Study Guide: A Nanobody Against a DUF559 Domain-Containing Protein

The target is a bacterial DUF559 domain-containing protein; the sequence shown may be one domain of it. The binder is a nanobody, and both chains are numbered sequentially from their first residue, not by an antibody scheme. All structures and binding outcomes below are calculated, not measured in a laboratory.

Target sequence: MSMERFSREEQNRRARELRRNMTPEERLLWSRLRSNQMGVAFRKQQALGFYFADFVCFEKKLVVELDGSQHAGSEYDAVRDAELRARGFTVLRFWNNEVRENLEGVMERIAEALA
Starting nanobody: QVQLQESGGGLVQAGGSLRLSCAASGSIFSKLDMGWYRQAPGKQRELVAVIIGELASYADSVKGRFTISRDNAKNTVYLQMDSLRPEDTAVYYCNAVSFDDPDEDYWGQGTQVTVSS

The two are predicted to dock like this:
């Protein structure tokens, strides 16, 4: 499945649609990442070439993904992660229940990856 | 457009309490995720408490001492701050994010909370 079939404007419009449909866990994590709270800027649902990422810090080349039913264990995720890593990105994945039940642990792992 | 009006800040002795209020207008309040952030001089702005839908979440530094609540009939979110410490001194900002346009968030002007020893 190709993630990039359209202009950058169309990609941005689709990303805005995904953000409107964010899960409570994604909104909770964003509440901790936004406004440079970790000393770096994050973007939501950001296009990265042919793929979209839940959260991206470009300065540190870090992608943070939340796995729910729609992304868990798919071959697409494995291919995407490998391509992102080939571009120099670190990819962290968290289950939605980790965000709900251990948000401070999630934040610690993100902080370690930003260091 | 959402307008946020904060109140309730001030000077208080350590161990004391304050209640911050943030009234929201200009959008359907029930479609807003509401929160409180704070920033001390020379430090990064940090989350204090947030209500995402019906879920409340708190920074570890304030758990058990602060309580966020919302009153949808009054379009208001509250932060009850108990057992205040000097390290809670900061400008406290109300924040709102709309479900319908999560790329736009709204901030109050901030209210100073000063906790003296």
């Amino acid at each position: 499945m190709s993630m990039e079939r359209f202009s950058r404007e169309e990609q941005n419009r689709r990303a805005r649609e995904l953000r409107r449909n964010m899960t409570p866990e994604e909104r909770l994590l964003w509440s901790r990442l936004r406004s440079n709270q970790m000393g770096v800027a994050f973007r939501k649902q950001q296009a990265l070439g042919f793929y979209f990422a839940d959260f991206v810090c470009f300065e540190k080349k870090l992608v943070v993904e939340l796995d729910g039913s729609q992304h868990a264990g798919s071959e697409y995720d494995a291919v995407r992660d490998a391509e992102l890593r080939a571009r120099g990105f670190t990819v962290l994945r968290f289950w939605n229940n980790e965000v709900r039940e251990n948000l401070e642990g999630v934040m610690e792992r993100i902080a370690e990856a930003l260091a | 457009q959402v307008q946020l009006q904060e109140s309730g800040g001030g000077l208080v002795q350590a161990g004391g309490s304050l209640r911050l209020s943030c009234a929201a207008s200009g959008s359907i309040f029930s479609k807003l995720d509401m929160g409180w952030y704070r920033q001390a001089p020379g430090k990064q702005r940090e989350l204090v408490a947030v209500i995402i839908g019906e879920l409340a979440s708190y920074a570890d530094s304030v758990k058990g001492r602060f309580t966020i609540s919302r009153d949808n009939a009054k379009n208001t979110v509250y932060l009850q701050m108990d057992s205040l410490r000097p390290e809670d001194t900061a400008v406290y900002y109300c924040n709102a994010v709309s479900f319908d346009d999560p790329d736009e968030d709204y901030w109050g002007q901030g209210t100073q909370v000063t906790v003296s020893s």

The starting design sits on a surface rich in arginine. In CDR1, D33 forms a salt bridge with target R27. In CDR2, I52 packs against target P24, R27 and L28. CDR3 brings more acids: D103 pairs with target R19 and D105 with target R34, while N95 hydrogen-bonds to R34 and F99 lies against R27. From the framework, Y37 hydrogen-bonds to R34 and to the backbone of S31, and L47 packs on R32. One awkward spot is binder D60, which lies near target E104, another negative charge.

Each candidate below is compared with the parent sequence, meaning the best design so far. Try to guess each outcome before reading the answer.

1. Q: The first candidate carries D33N and D100G. D33, in CDR1, forms a salt bridge with target R27; D100, in CDR3, hydrogen-bonds to target R20 through its backbone. How does the pair fare?
A: It is predicted to be deleterious, so the parent sequence stays. The model gives no reliable placement for either new residue. A likely factor is that asparagine has no charge to offer R27, but the two mutations are not separated.

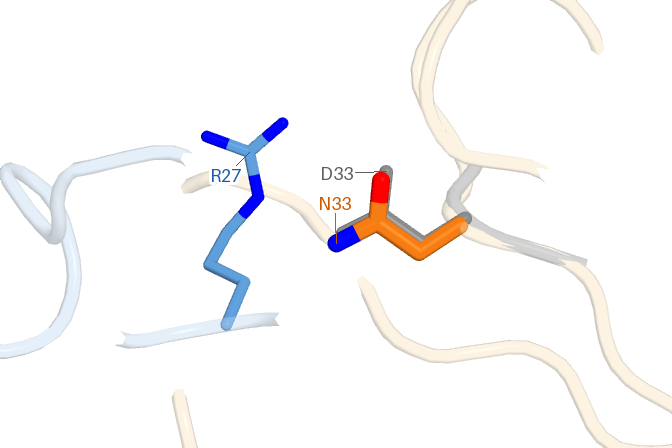
Close-up of D33N laid onto the earlier design's pose, with the old side chain in gray, the new one in orange and target R27 in blue. The close-ups each come from a single predicted structure, whose polar contacts are dashed; only those that persist from model to model count as bonds in the text.

2. Q: The next candidate combines D33G with D105T. D33 pairs with target R27, and D105, in CDR3, forms a salt bridge with target R34. What happens when both acids go?
A: Predicted binding is weaker, and the parent sequence is kept. The modelled contacts are too uncertain to read. The result fits the loss of two negative charges that faced arginines, though the share of each is unknown.

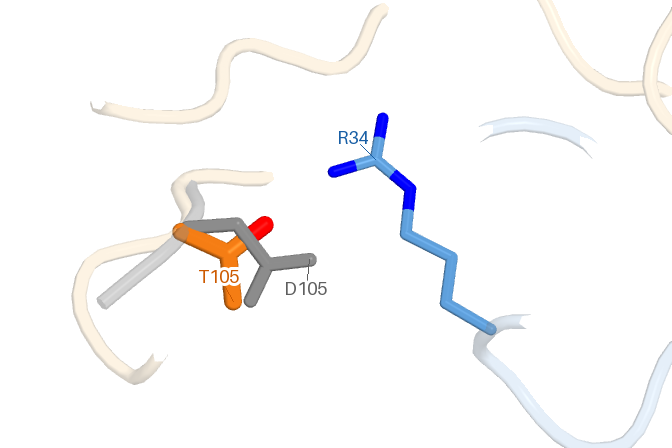
Close-up of D105T laid onto the earlier design's pose, with target R34.

3. Q: Here the mutations are I52Y and N95E. I52, in CDR2, packs on target P24, R27 and L28; N95, in CDR3, hydrogen-bonds to target R34. Does a larger ring, plus an acid near an arginine, help?
A: No: this candidate is predicted to weaken binding, and the parent sequence is unchanged. Neither new residue is placed with confidence. Tyrosine may be too bulky for the spot isoleucine fills; the glutamate's role is unclear, since its charge alone should suit R34.

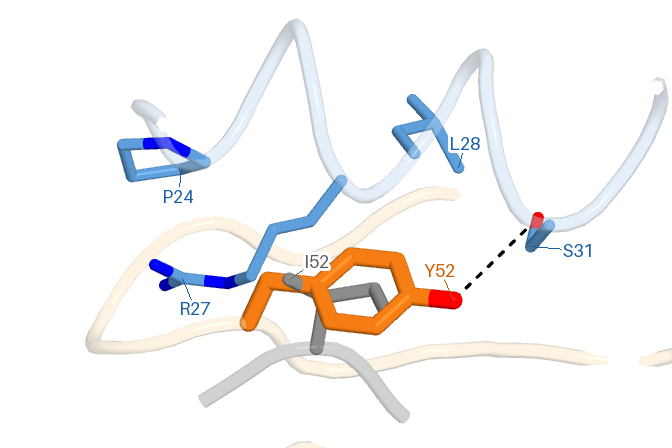
Close-up of I52Y with target P24, R27, L28 and S31.

4. Q: This candidate has S57P and D103E. S57, in CDR2, only grazes target L28 and L103, while D103, in CDR3, forms a salt bridge with target R19. What follows?
A: Predicted affinity is lower, so neither mutation is kept. No trustworthy contacts are available for the new residues. Glutamate keeps the charge but is longer, and proline is rigid; either could disturb the fit, and the pair does not show which does.

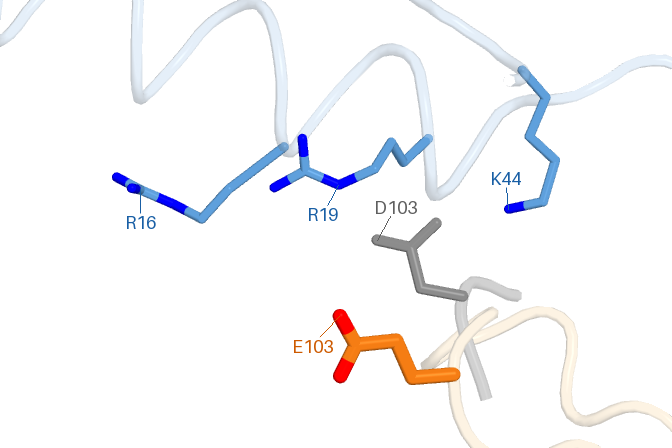
Close-up of D103E with target R16, R19 and K44.

5. Q: Now G53L is joined with D100G. G53, in CDR2, makes only slight contact with target R27; D100 hydrogen-bonds to target R20 through its backbone. What is the effect?
A: The candidate is predicted to strengthen binding by a large margin, and both mutations are carried forward. L53 now packs on target P24, while G100 just brushes R19 and R20. The whole pose shifts: S57 gains a hydrogen bond to R32 and F99 packs on W30, while Y37 loses its bond to the S31 backbone, L47 leaves R32 and D60 moves off E104. Leucine probably adds greasy contact that glycine cannot, but the credit belongs to the pair.

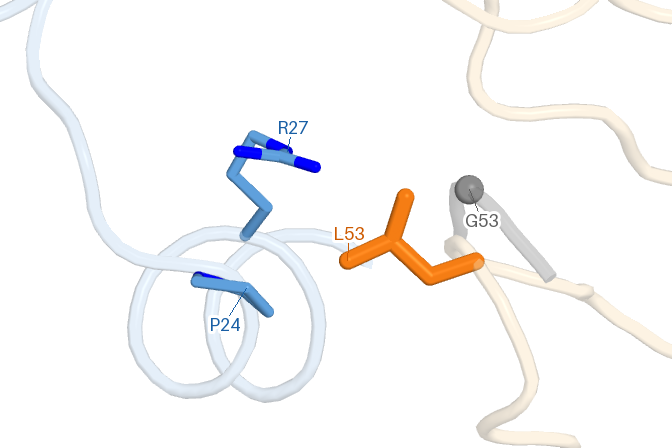
Close-up of G53L with target P24 and R27.

6. Q: On the new parent sequence, L55Y comes with F99M. L55, in CDR2, packs on target R100; F99, in CDR3, packs on target M22, R27, W30 and K44. Can these two be exchanged?
A: This candidate is predicted to be strongly deleterious, and the parent sequence stands. The model settles on no dependable contacts. Methionine is greasy but not aromatic, which may matter beside W30 and the positive side chains; the part played by L55Y cannot be told apart.

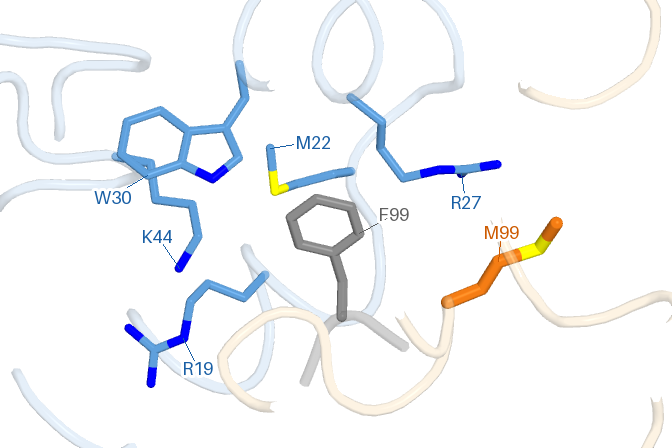
Close-up of F99M laid onto the earlier design's pose, with target R19, M22, R27, W30 and K44.

7. Q: The mutations are I52V and S98R. I52 packs on target P24, R27 and L28; S98, in CDR3, has no lasting contact with the target. Is there anything to gain?
A: Yes, predicted affinity is higher, and both mutations join the parent sequence. V52 packs on the same three residues, R98 still has no lasting contact, and the backbone of Y58 gains a hydrogen bond to target R32. Valine is slightly smaller and evidently still fits, but these contacts do not show which mutation brings the gain.

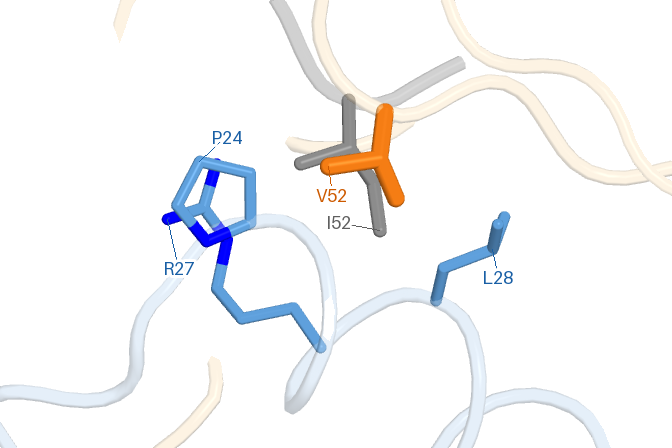
Close-up of I52V with target P24, R27 and L28.

8. Q: V52P is paired with D105N. V52 packs on target P24, R27 and L28, and D105 forms a salt bridge with target R34. How does the candidate compare?
A: Predicted binding is much weaker, so the parent sequence is retained. The new contacts cannot be read with confidence. Asparagine is close to aspartate in size but uncharged, so losing the pairing with R34 probably hurts; the proline may add to the harm.

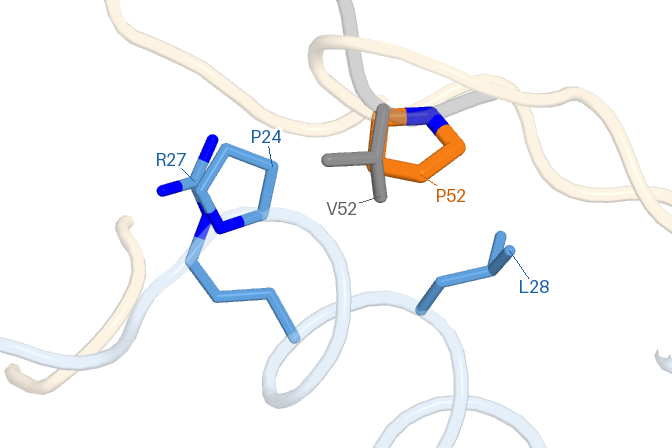
Close-up of V52P laid onto the earlier design's pose, with target P24, R27 and L28.

9. Q: This candidate holds S57D and F99N. S57 packs on target L28 and hydrogen-bonds to R32; F99 packs on target R27, W30, S31 and R34. Does an acid beside R32 make up for a lost ring?
A: It does not: the candidate is predicted to be strongly deleterious, and the parent sequence remains. D57 does form a salt bridge with R32 and packs on L103, but N99 makes only light contact with R27, W30 and K44. Y37 also loses its bond to R34, and V50 its packing on S31. The small polar side chain at 99 probably cannot replace the ring's broad contact.

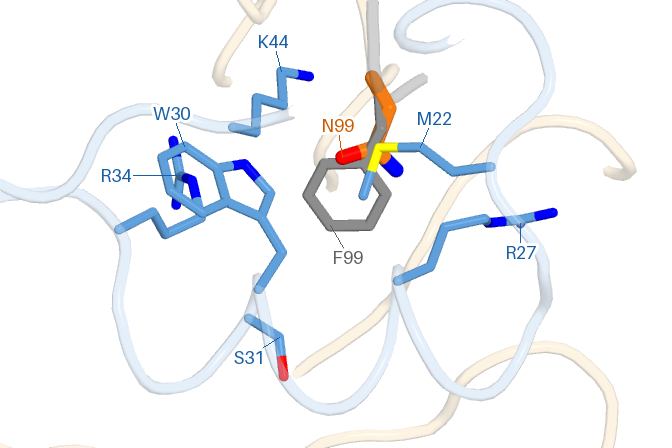
Close-up of F99N with target M22, R27, W30, S31, R34 and K44.

10. Q: L53A is combined with F99D. L53 packs on target P24, and F99 covers target R27, W30, S31 and R34. What does trimming both do?
A: It is predicted to weaken binding severely, and neither mutation is kept. A53 has no lasting contact, and D99 merely skims R19 and R27. D103 also loses its hydrogen bond to W30 and its salt bridge with R34. Less greasy surface is the likely reason, and a negative charge at 99 does not make up for it.

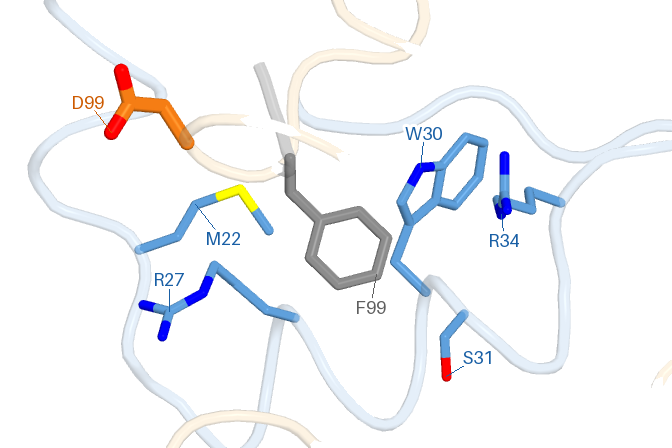
Close-up of F99D with target M22, R27, W30, S31 and R34.

11. Q: V50H and S57E both fall in CDR2. V50 packs on target S31; S57 packs on L28 and hydrogen-bonds to R32. Are larger, more polar side chains accepted here?
A: Predicted affinity is far lower, leaving the parent sequence in place. No contact of either new residue is modelled reliably. Both side chains are bigger than those they replace, so crowding is a plausible cause, but the pair cannot be untangled.

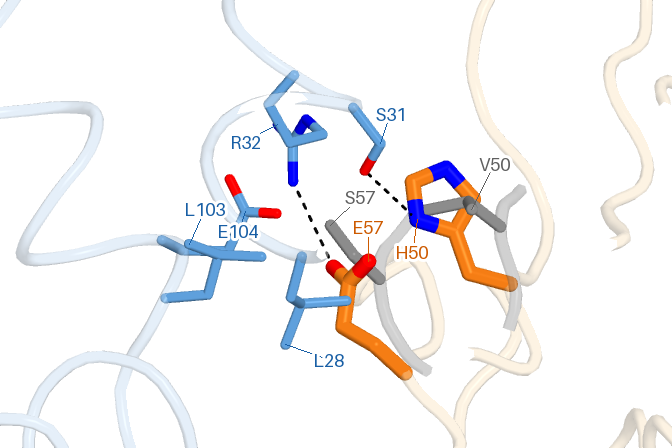
Close-up of S57E and V50H with target L28, S31, R32, L103 and E104.

12. Q: The mutations are V50E and L55T. V50 packs on target S31, and L55 packs on L28 and R100. What becomes of binding?
A: The candidate is predicted to be strongly deleterious and is set aside. Its contacts remain unresolved. Both positions lose greasy character, which probably costs packing, though the share of each is unknown.

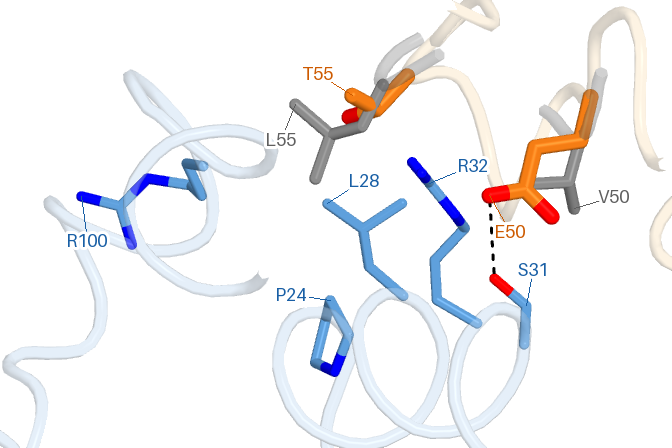
Close-up of L55T and V50E with target P24, L28, S31, R32 and R100.

13. Q: V97L joins D103E, both in CDR3. V97 has slight contact with target R34; D103 hydrogen-bonds to W30 and forms salt bridges with R34 and K44. Is the longer acid an equal substitute?
A: Predicted binding is weaker, and the parent sequence is unchanged. L97 packs on R34, while E103 keeps W30 and K44 but loses its salt bridge with R34. F99 no longer packs on W30 or S31, though N95 gains a hydrogen bond to R34. The added length at 103 may upset a close fit, but V97L could contribute.

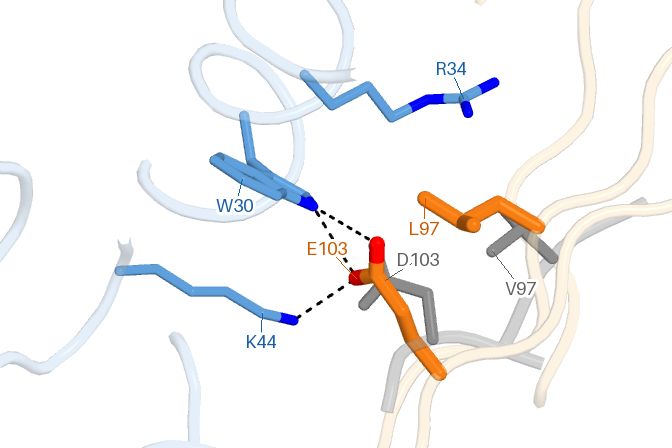
Close-up of D103E and V97L with target W30, R34 and K44.

14. Q: Consider S57A with G100E. S57 packs on target L28 and hydrogen-bonds to R32; G100 hydrogen-bonds to target K44 through its backbone. What is the verdict?
A: The pair is predicted to be strongly deleterious, so the parent sequence holds. The model commits to no contacts for the new residues. Alanine cannot make the side-chain hydrogen bond that serine makes, and glutamate is far bulkier than glycine; either may be to blame.

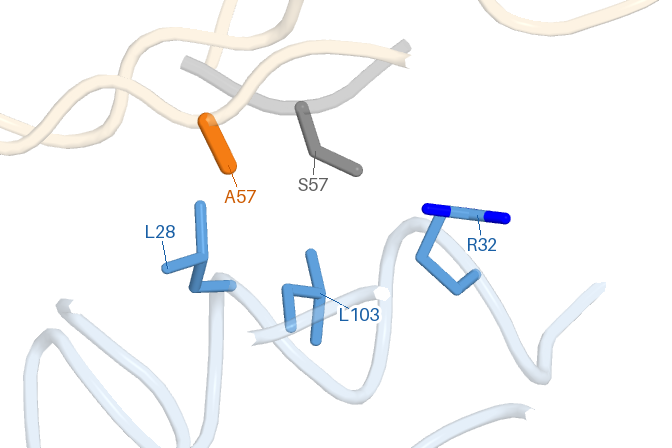
Close-up of S57A with target L28, R32 and L103.

15. Q: Neighbors in CDR2 change together: A56P and S57N. A56 grazes target L28, while S57 packs on L28 and hydrogen-bonds to R32. Does asparagine stand in for serine?
A: Predicted affinity is far lower, and neither mutation is carried forward. N57 still packs on L28 but loses the bond to R32, as does the backbone of Y58; P56 has no lasting contact. Losing the polar contacts with R32 probably matters, with proline's rigidity a possible contributor.

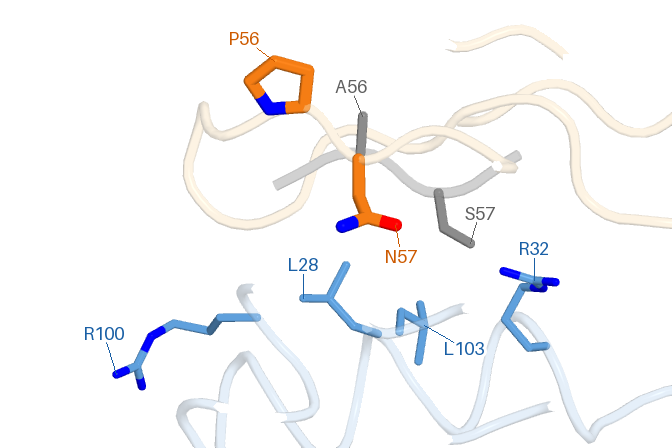
Close-up of S57N and A56P with target L28, R32, R100 and L103.

16. Q: S57I is tested with D101W. S57 packs on target L28 and hydrogen-bonds to R32; D101, in CDR3, packs on target R16 and R19 and forms a salt bridge with R19. Can greasy bulk take over?
A: Not by this prediction: binding is expected to be much weaker, and the parent sequence stays. I57 packs on L28 and L103, and W101 on R19, K44 and Q45. Yet the bonds to R32 and the salt bridge with R19 are gone, as is the one between K63 and E104. The added packing apparently does not repay the lost polar and charged contacts.

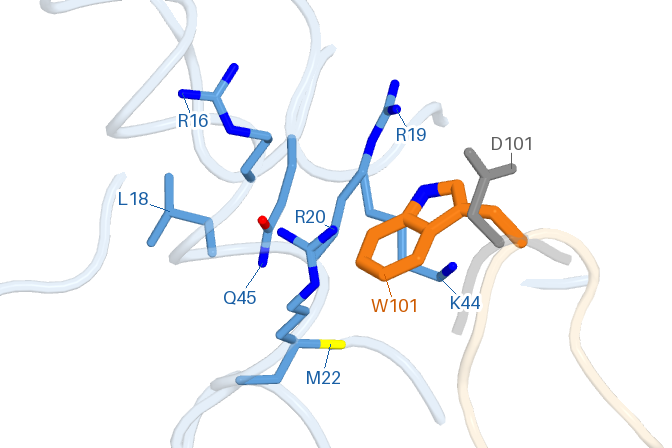
Close-up of D101W with target R16, L18, R19, R20, M22, K44 and Q45.

17. Q: This candidate has D33E and N95D. D33 forms a salt bridge with target R27, and N95 lightly touches target R34. Both new residues are acids facing arginines, so what results?
A: The candidate is predicted to be strongly deleterious, and the parent sequence is kept. No dependable contacts emerge. Charge alone would favor both mutations, so it does not explain the result; the extra length at 33 may be a problem.

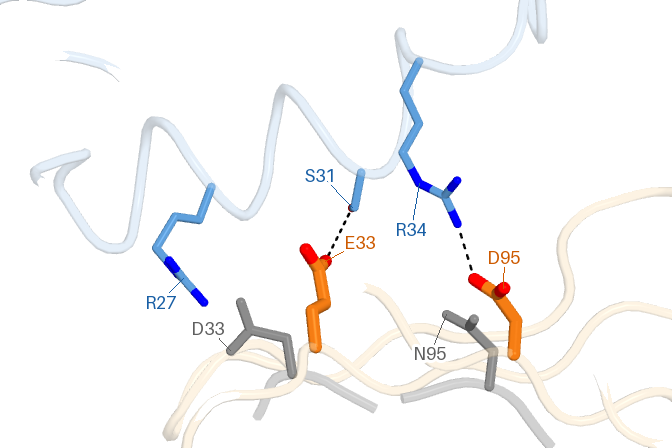
Close-up of D33E and N95D with target R27, S31 and R34.

18. Q: Finally, Y58V is paired with G100D. The backbone of Y58 hydrogen-bonds to target R32, and that of G100 to target K44. What do these mutations do?
A: They are predicted to weaken binding greatly, so the parent sequence is final. V58 barely meets E104 and D100 only brushes R20, so both backbone bonds are lost. K63 also loses its salt bridge with E104, and F99 its packing on W30 and S31. Aspartate's added bulk at 100 may disturb the loop, but Y58V is not ruled out.

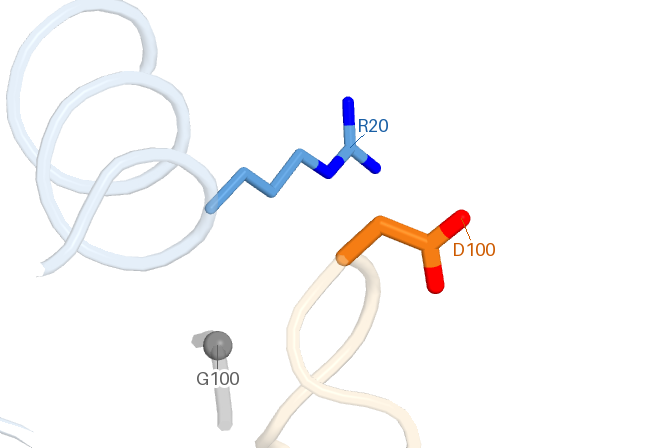
Close-up of G100D, with the old binder laid onto the new pose and target R20 drawn.

The best design carries G53L, D100G, I52V and S98R. It is predicted to bind far more strongly than the starting design, although its modelled interface is only moderately confident.

Final nanobody: QVQLQESGGGLVQAGGSLRLSCAASGSIFSKLDMGWYRQAPGKQRELVAVIVLELASYADSVKGRFTISRDNAKNTVYLQMDSLRPEDTAVYYCNAVRFGDPDEDYWGQGTQVTVSS

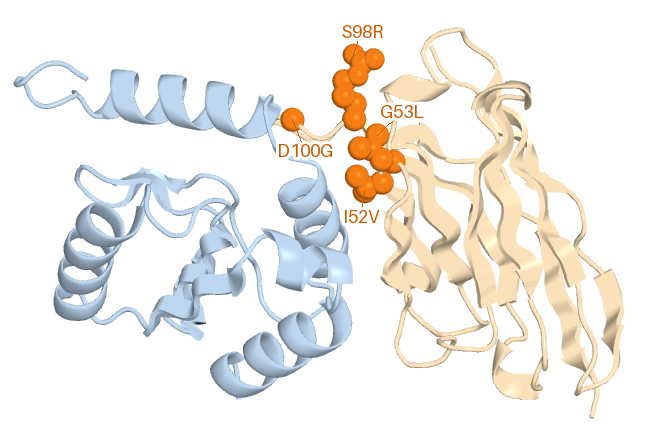
The whole final complex, with the target in pale blue, the binder in pale orange and the side chains that differ from the start as orange spheres.

What does this target want from a binder? The predictions favor acids set against its arginines and lysine: D33 facing R27, D101 facing R19, D103 facing R34 and K44, and D105 facing R34. They favor aspartate itself at 33 and 103, since the candidates with glutamate there do worse. Nor is an acid welcome everywhere: both candidates with one at 95 are predicted to lose affinity, for reasons the contacts leave open.

Between the acids, the target favors greasy contact. F99 is best left as phenylalanine, since methionine, asparagine and aspartate all appear in much weaker candidates. In CDR2, a modest greasy side chain suits 50 and 52, and leucine suits 53 and 55; tyrosine or proline at 52 is best avoided.

Small residues matter too. S57 packs on L28 and bonds to R32, and every candidate that replaces it is predicted to be worse. Glycine at 100 is favored in the final setting, where both acids tried come with large losses. Nearly all of this rests on paired mutations, so each position's share remains an inference. D60 still lies near E104, an unfavorable closeness that no candidate here addresses directly.